Researcher: The target is the I-type lysozyme domain of lysozyme 3 from Crassostrea virginica: TGIVSQQCLQCICNVESGCKAIGCHFDVNSDSCGYFQIKEGYWHDCGSPGSSWRSCANDLACASKCVQAYMSRYIGFSGCSHSCESYARIHNGGPAGCKHTNTLGYWSHVHAQGCS

The starting antibody Fv is: VH: EVQLVQSGAEVKKPGSSVKVSCKASGGFSSNQIISWVRQAPGQGLEWMGVILVEYGLANYAQKFQGRVTITADESTSTAYMELSSLRSEDTAVYYCARNRSPTHPFGSWGQGTLVTVSS VL: NFMLTQPHSVSESPGKTVTISCTRSSGSIDSKDLQWYQQRPGSAPTTVIYEGNKRPSGVPDRFSGSIDSSSNSASLTISGLKTEDEADYYCQSVDTSAKIYVFGGGTKLTVL

Predicted starting complex, target first:
């Protein structure tokens, strides 16, 4: 368990991959992998769980653990509320994402999955 | 030992702002946090806020929310604290401090900057 | 938020032992997030104990720290008191997820 509710993880997972181990795909400047479409830098920031970035990202338990650790690392510094909106926006836009208006569209998609 | 060197003492009028600098002589470390702590004459230590330098992410004590801004410039290895709408009770020595590890958050302190607010 | 409560002052003679307490008002006290600082007049604070009981390099072993979970408190113990130990002492902790840091009110140690 962690600071991000399982409902919130499910909504983010659905938006990112349909909550499936979809492998790695090039996205902007680098690959994004797996259930939560995690980049390698994100995996390092979450403490590098599992045996590798690619394998962790494609394993739901490991990827969920990584998302939890990433949010625990950054939410307190952000000054944002500890809410699914903040977590989704940080997931999309990085450690300061909950403060950037360009992550509001992403939140709209996560919200549409039934999270609030 | 890496030192934090702060800007000099300031005398300010009520209603004005002050911006204190804090230079890390050996540069910022990865995952560096810098906090600002003040101490009014004869009083204890009061934490004001913290910045995670790499991302410019700052969080503030509730008492100072809306009046304090903490920033950092990695190119000059300098953190800043700006306090606005100064009152006489803001007269204090202002310290910056850096972590040595996640569990040792005030491992090194600057020398302090006296800010005097008088009419 | 929580508060850390310390006695306002303590005094003891050179050569003796003093203990300064630090009680956390809510949430469990955790050694990993508990530090003690010494502040001599006119100087910035310096760390004497971090992580509940660890001493930084250069701090004499007569400084020690401990945690009592049953009273939700920490203690700084200074044995073999010297006149140079006369200072203000602060405990400090944190709400780790929120990154909100809290200092105790401080204790003035007098060595008579």

Modeller: All structures and binding outcomes here are computed predictions, not measurements.

Researcher: Numbering each chain sequentially, with H: and L: for the antibody chains and no prefix for the target, what does L:p.Ser97Leu/L:p.Ala98Lys do?

Modeller: It is predicted to improve binding and becomes the best design so far. The starting antibody has no reliable placement. Now L:Leu97, in CDR-L3, rests against Ile3 and Ser72 and forms a backbone hydrogen bond with Gly76, which L:Lys98 only grazes. Leucine plausibly supplies a hydrophobic anchor, though neither mutation is tested alone.

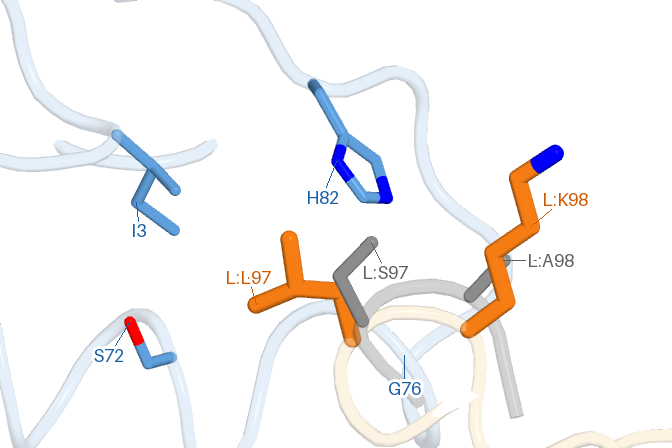
L:p.Ser97Leu/L:p.Ala98Lys near Ile3, Ser72 and Gly76, with old side chains gray, new ones orange and target residues blue. These views use one predicted model apiece and draw its polar contacts as dashes; the description keeps to bonds found in a majority of the models.

Researcher: What about adding H:p.Ile33Thr/L:p.Leu34Val/L:p.Lys99Met?

Modeller: That candidate probably underperforms in silico and is dropped. H:Thr33 meets Phe77 as isoleucine does, L:Met99 keeps lysine's contacts with Gly76 and Phe77, and L:34 stays off the target. The contacts do not explain the difference.

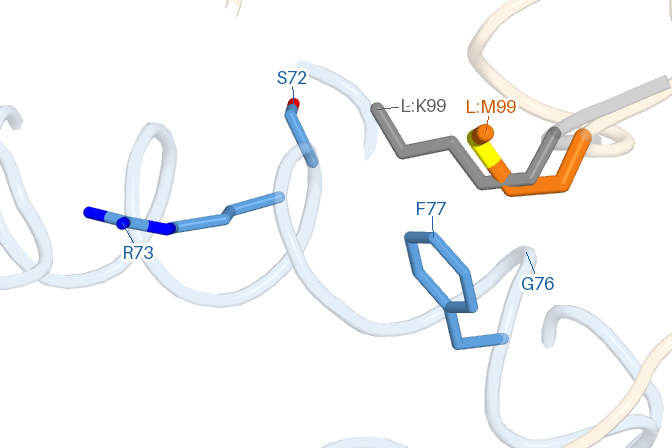
L:p.Lys99Met beside Gly76 and Phe77.

Researcher: And H:p.Ser29Ala/H:p.Ser101Ile/L:p.Thr96Ile/L:p.Lys99Gln?

Modeller: This is expected to be a stronger binder and is carried forward. In CDR-H3, H:Ile101 reaches Cys46, Gly47, Ala69 and Arg73, where serine has no lasting contact. L:Ile96 turns a brush with Ser72 into packing against it and Ile3, while L:Gln99 adds a hydrogen bond to Ser72's backbone. H:29 remains out of contact. Added nonpolar surface may help, but the antibody also shifts, gaining hydrogen bonds to His44 and Arg73 and losing heavy-chain contacts with Phe77 and Ser78.

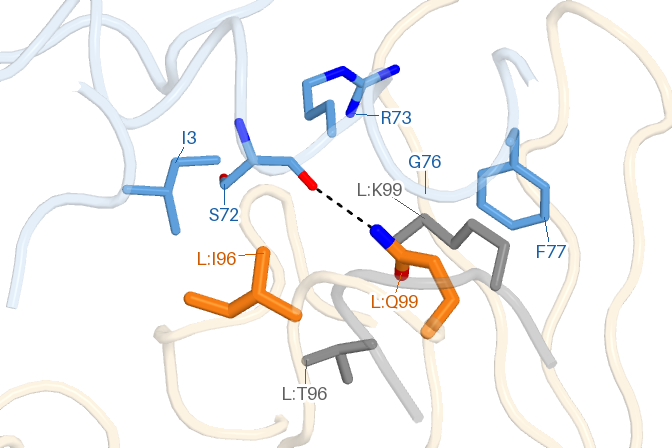
L:p.Lys99Gln/L:p.Thr96Ile with Ile3, Ser72, Gly76 and Phe77.

Researcher: How does H:p.Asn31Asp/H:p.Ile101Tyr/L:p.Leu97Gly/L:p.Gln99Glu fare?

Modeller: The calculation strongly disfavors it, so it is discarded. No credible binding arrangement remains. Glycine removes the side chain lying against Ile3 and His82, tyrosine may crowd isoleucine's site, and H:Asp31 could repel Asp45. Glutamate also cannot donate glutamine's hydrogen bond to Ser72. Any of these could contribute.

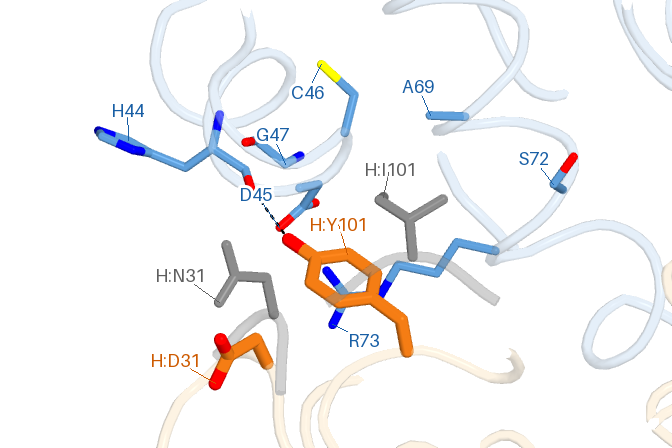
H:p.Ile101Tyr/H:p.Asn31Asp with His44, Asp45, Gly47 and Arg73.

Researcher: What happens with H:p.Gln32Glu/H:p.Ile101Pro/L:p.Lys32Asn?

Modeller: The set is predicted to be neutral and is not kept. Proline retains only Gly47 among isoleucine's partners, H:32 loses a faint touch on Arg73, and L:32 loses its hydrogen bond to Thr1. New CDR-H1 packing against Arg73, Tyr74 and Phe77 may compensate.

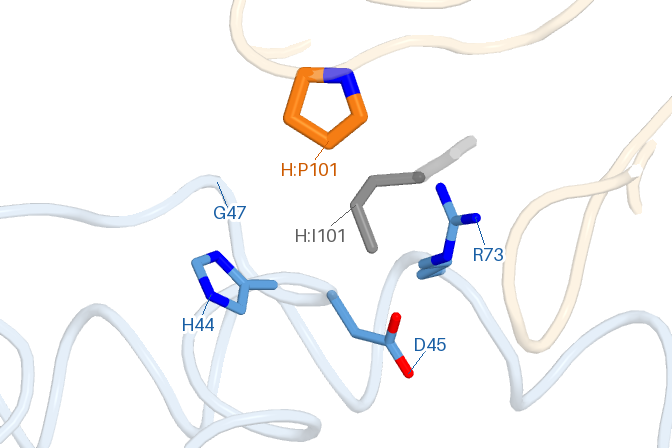
H:p.Ile101Pro near Gly47 and Arg73, with the old binder overlaid on the new pose.

Researcher: And H:p.Ile33Phe/L:p.Asp30Gln/L:p.Gln99Leu?

Modeller: This is expected to be a much weaker binder and is rejected. The antibody cannot be placed reliably. Leucine cannot make glutamine's side-chain hydrogen bond to Ser72, and phenylalanine may be too bulky where H:Ile33 skims Arg73. L:Asp30 has no steady contact to lose.

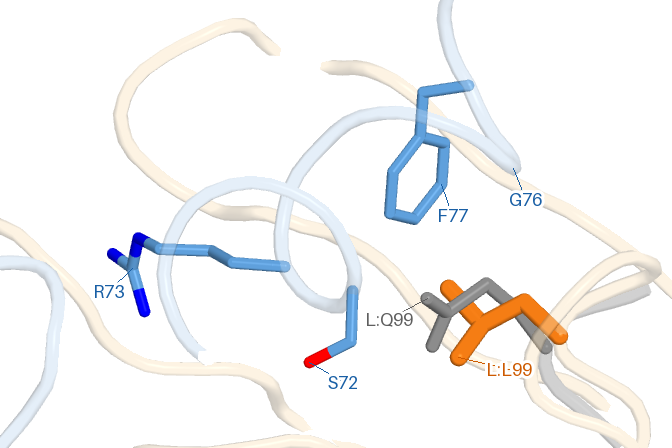
L:p.Gln99Leu with Ser72, Gly76 and Phe77.

Researcher: What does H:p.Ile33Thr/H:p.His104Asp do?

Modeller: It is predicted to impair binding severely and is set aside. No dependable pose emerges, although H:Ile33 only brushes Arg73 beforehand and H:His104 makes no stable contact. Direct contacts offer little explanation; an effect on loop shape is possible.

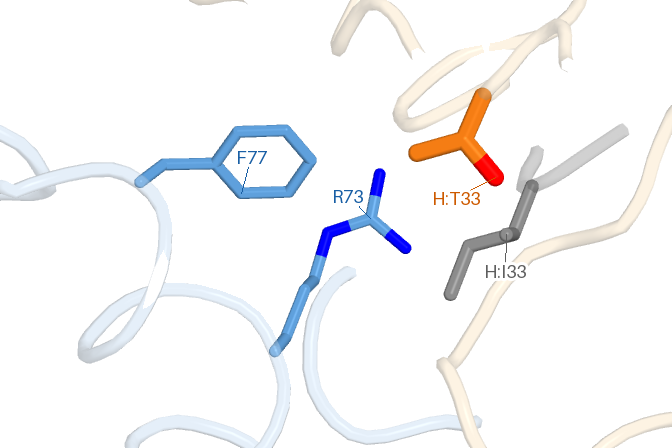
H:p.Ile33Thr near Arg73 and Phe77.

Researcher: How about L:p.Lys32Gly/L:p.Ile96Thr/L:p.Gln99Gly?

Modeller: It outperforms the best design so far in silico and replaces it. The glycines give up hydrogen bonds to Thr1 and Ser72. The restored L:Thr96 leaves Ile3 but hydrogen-bonds to the backbones of Ser72 and Gly76 and lies against Arg73 and Phe77. Removing glutamine's side chain may let threonine's hydroxyl take over at Ser72.

The antibody also moves, bringing H:Val50 onto Phe77 and H:Leu57 onto Ser78 and Pro95, and separating H:Glu54 from the like-charged Asp45. These changes may outweigh the contacts lost with Arg73 and Tyr74.

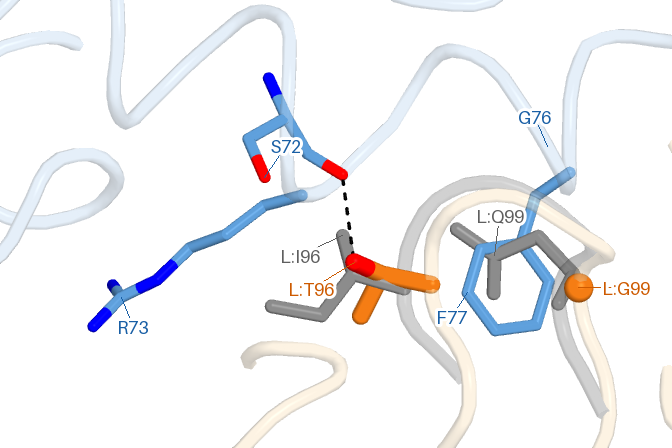
L:p.Ile96Thr/L:p.Gln99Gly with Ser72, Arg73, Gly76 and Phe77, the old binder overlaid on the new pose.

Researcher: From there, what of H:p.Glu54Val/H:p.Asn99Thr/L:p.Asp30Thr/L:p.Gly99Gln?

Modeller: It underperforms in silico by a wide margin and is dropped. Of the mutated residues, only L:Gln99 contacts the target, at Phe77. The pose shifts toward Arg73 contacts, and H:Val50 and H:Leu57 lose their packing on Phe77, Ser78 and Pro95. The responsible mutation is unclear.

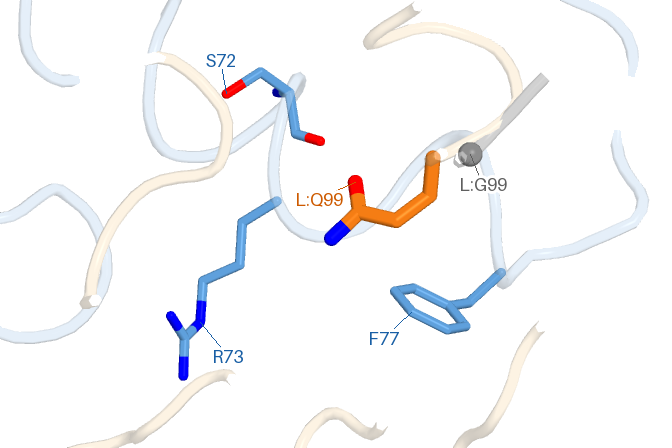
L:p.Gly99Gln with Ser72, Arg73 and Phe77, the old binder overlaid on the new pose.

Researcher: And H:p.His104Asp/L:p.Gly99Gln?

Modeller: Predicted binding is about unchanged, so the best design so far stands. The same CDR-H2 packing disappears, but glutamine now hydrogen-bonds to the Ser72 and Arg73 backbones, perhaps compensating. H:Asp104 stays off the target. Neither glutamine nor that lost packing is therefore necessarily costly.

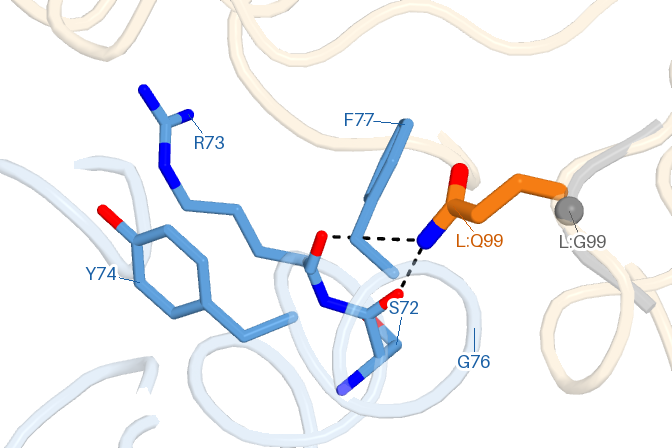
L:p.Gly99Gln with Ser72, Arg73, Gly76 and Phe77, the old binder overlaid on the new pose.

Researcher: What about L:p.Lys98Arg/L:p.Ile100Leu?

Modeller: The calculation has no preference, and the pair is not adopted. Both swaps preserve side-chain character, and the positions still only skim Gly76 and Phe77, respectively.

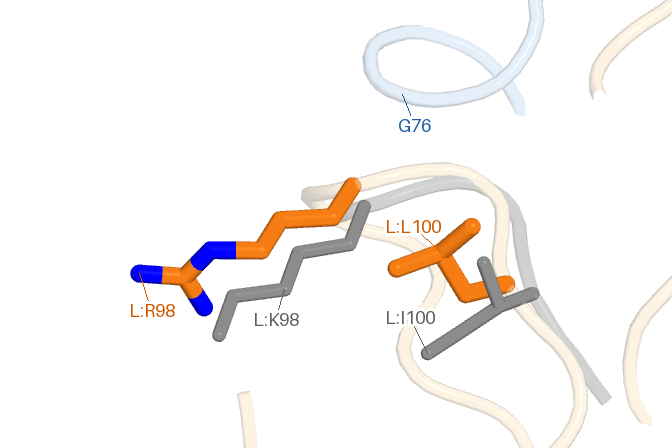
L:p.Lys98Arg/L:p.Ile100Leu near Gly76.

Researcher: How does H:p.Ile101Val/H:p.Thr103His/L:p.Thr96Ile/L:p.Gly99Gln do?

Modeller: It is predicted to be strongly deleterious and is discarded. There is no trustworthy pose. L:Ile96 lacks threonine's hydroxyl, and both heavy-chain mutations alter residues next to Arg73. Since L:Ile96 and L:Gln99 coexist in an earlier favored candidate, the CDR-H3 changes or the combination may be responsible.

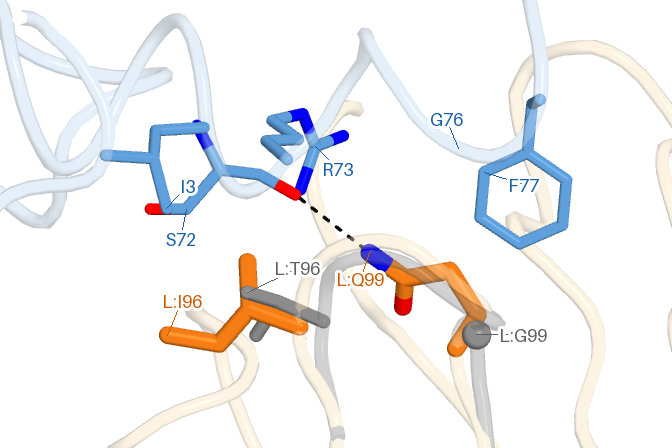
L:p.Thr96Ile/L:p.Gly99Gln with Ser72, Arg73 and Phe77, the old binder overlaid on the new pose.

Researcher: And H:p.Glu54Thr/L:p.Leu34Val/L:p.Thr96Ile/L:p.Gly99Gln?

Modeller: This candidate is expected to bind about equally well and is not kept. L:Ile96 exchanges threonine's hydrogen bonds for packing against Ile3 and Ser72, while L:Gln99 resumes the bond to Ser72. As the antibody shifts, H:Asn31 gains hydrogen bonds to His44 and Arg73, possibly offsetting lost H:Val50 and H:Leu57 contacts. H:54 and L:34 remain off the target.

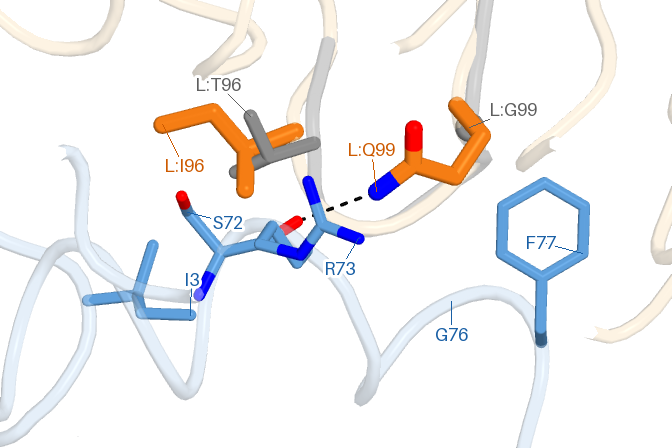
L:p.Thr96Ile/L:p.Gly99Gln with Ile3, Ser72 and Gly76, the old binder overlaid on the new pose.

Researcher: What does H:p.Thr103His/H:p.His104Asp/L:p.Thr96Ile/L:p.Gly99Gln give?

Modeller: The predicted effect is neutral, so nothing is carried forward. The light chain makes a similar exchange, with glutamine bonding to the Ser72 and Arg73 backbones. H:103 trades a faint Arg73 contact for packing against Thr1, and H:104 still has no partner. Tolerance here casts suspicion on H:p.Ile101Val in the earlier candidate, although H:Asp104 prevents a clean comparison.

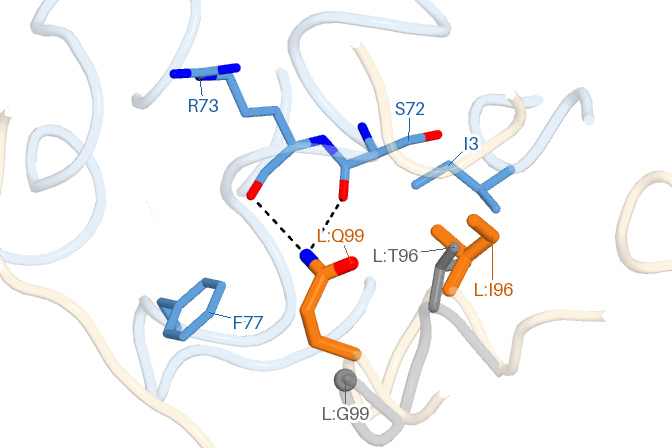
L:p.Thr96Ile/L:p.Gly99Gln with Ile3, Ser72 and Arg73, the old binder overlaid on the new pose.

Researcher: Which design is best overall?

Modeller: Relative to the start, it carries H:p.Ser29Ala/H:p.Ser101Ile/L:p.Lys32Gly/L:p.Ser97Leu/L:p.Ala98Lys/L:p.Lys99Gly. It is expected to be a far stronger binder, with moderate confidence in its modelled interface: VH: EVQLVQSGAEVKKPGSSVKVSCKASGGFASNQIISWVRQAPGQGLEWMGVILVEYGLANYAQKFQGRVTITADESTSTAYMELSSLRSEDTAVYYCARNRIPTHPFGSWGQGTLVTVSS VL: NFMLTQPHSVSESPGKTVTISCTRSSGSIDSGDLQWYQQRPGSAPTTVIYEGNKRPSGVPDRFSGSIDSSSNSASLTISGLKTEDEADYYCQSVDTLKGIYVFGGGTKLTVL

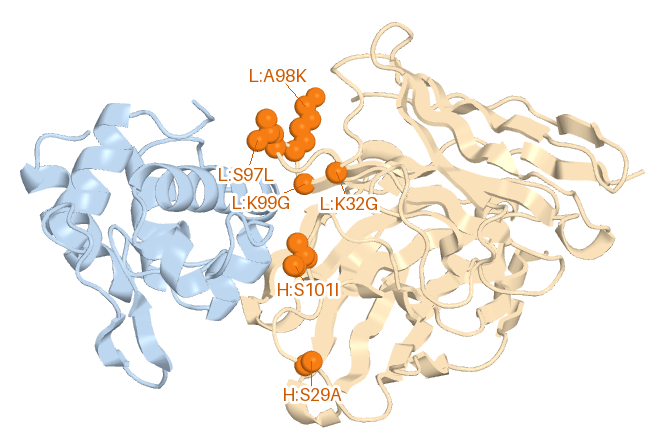
The final complex, with the target pale blue, the binder pale orange and side chains differing from the start as orange spheres.

Researcher: What does this target want from a binder?

Modeller: The predictions favor nonpolar packing around the helix spanning Ser72 to Ser78. H:Val50, H:Leu52, H:Pro102, L:Val94 and L:Tyr101 surround Phe77, and H:Ile101 lies against Arg73. On the flanks, L:Leu97 covers Ile3 and His82, while H:Tyr55 and H:Leu57 cover Pro95.

They also favor a hydrogen-bond donor for Ser72's backbone, either L:Thr96 paired with L:Gly99 or L:Gln99, and a neutral polar H:Asn31 beside Asp45.

They argue against replacing H:Ile33, since every such candidate is probably or clearly disfavored. Glycine at L:97, acidic residues at H:31 or L:99, leucine at L:99, and tyrosine or valine at H:101 also look risky, though each appears only alongside other mutations.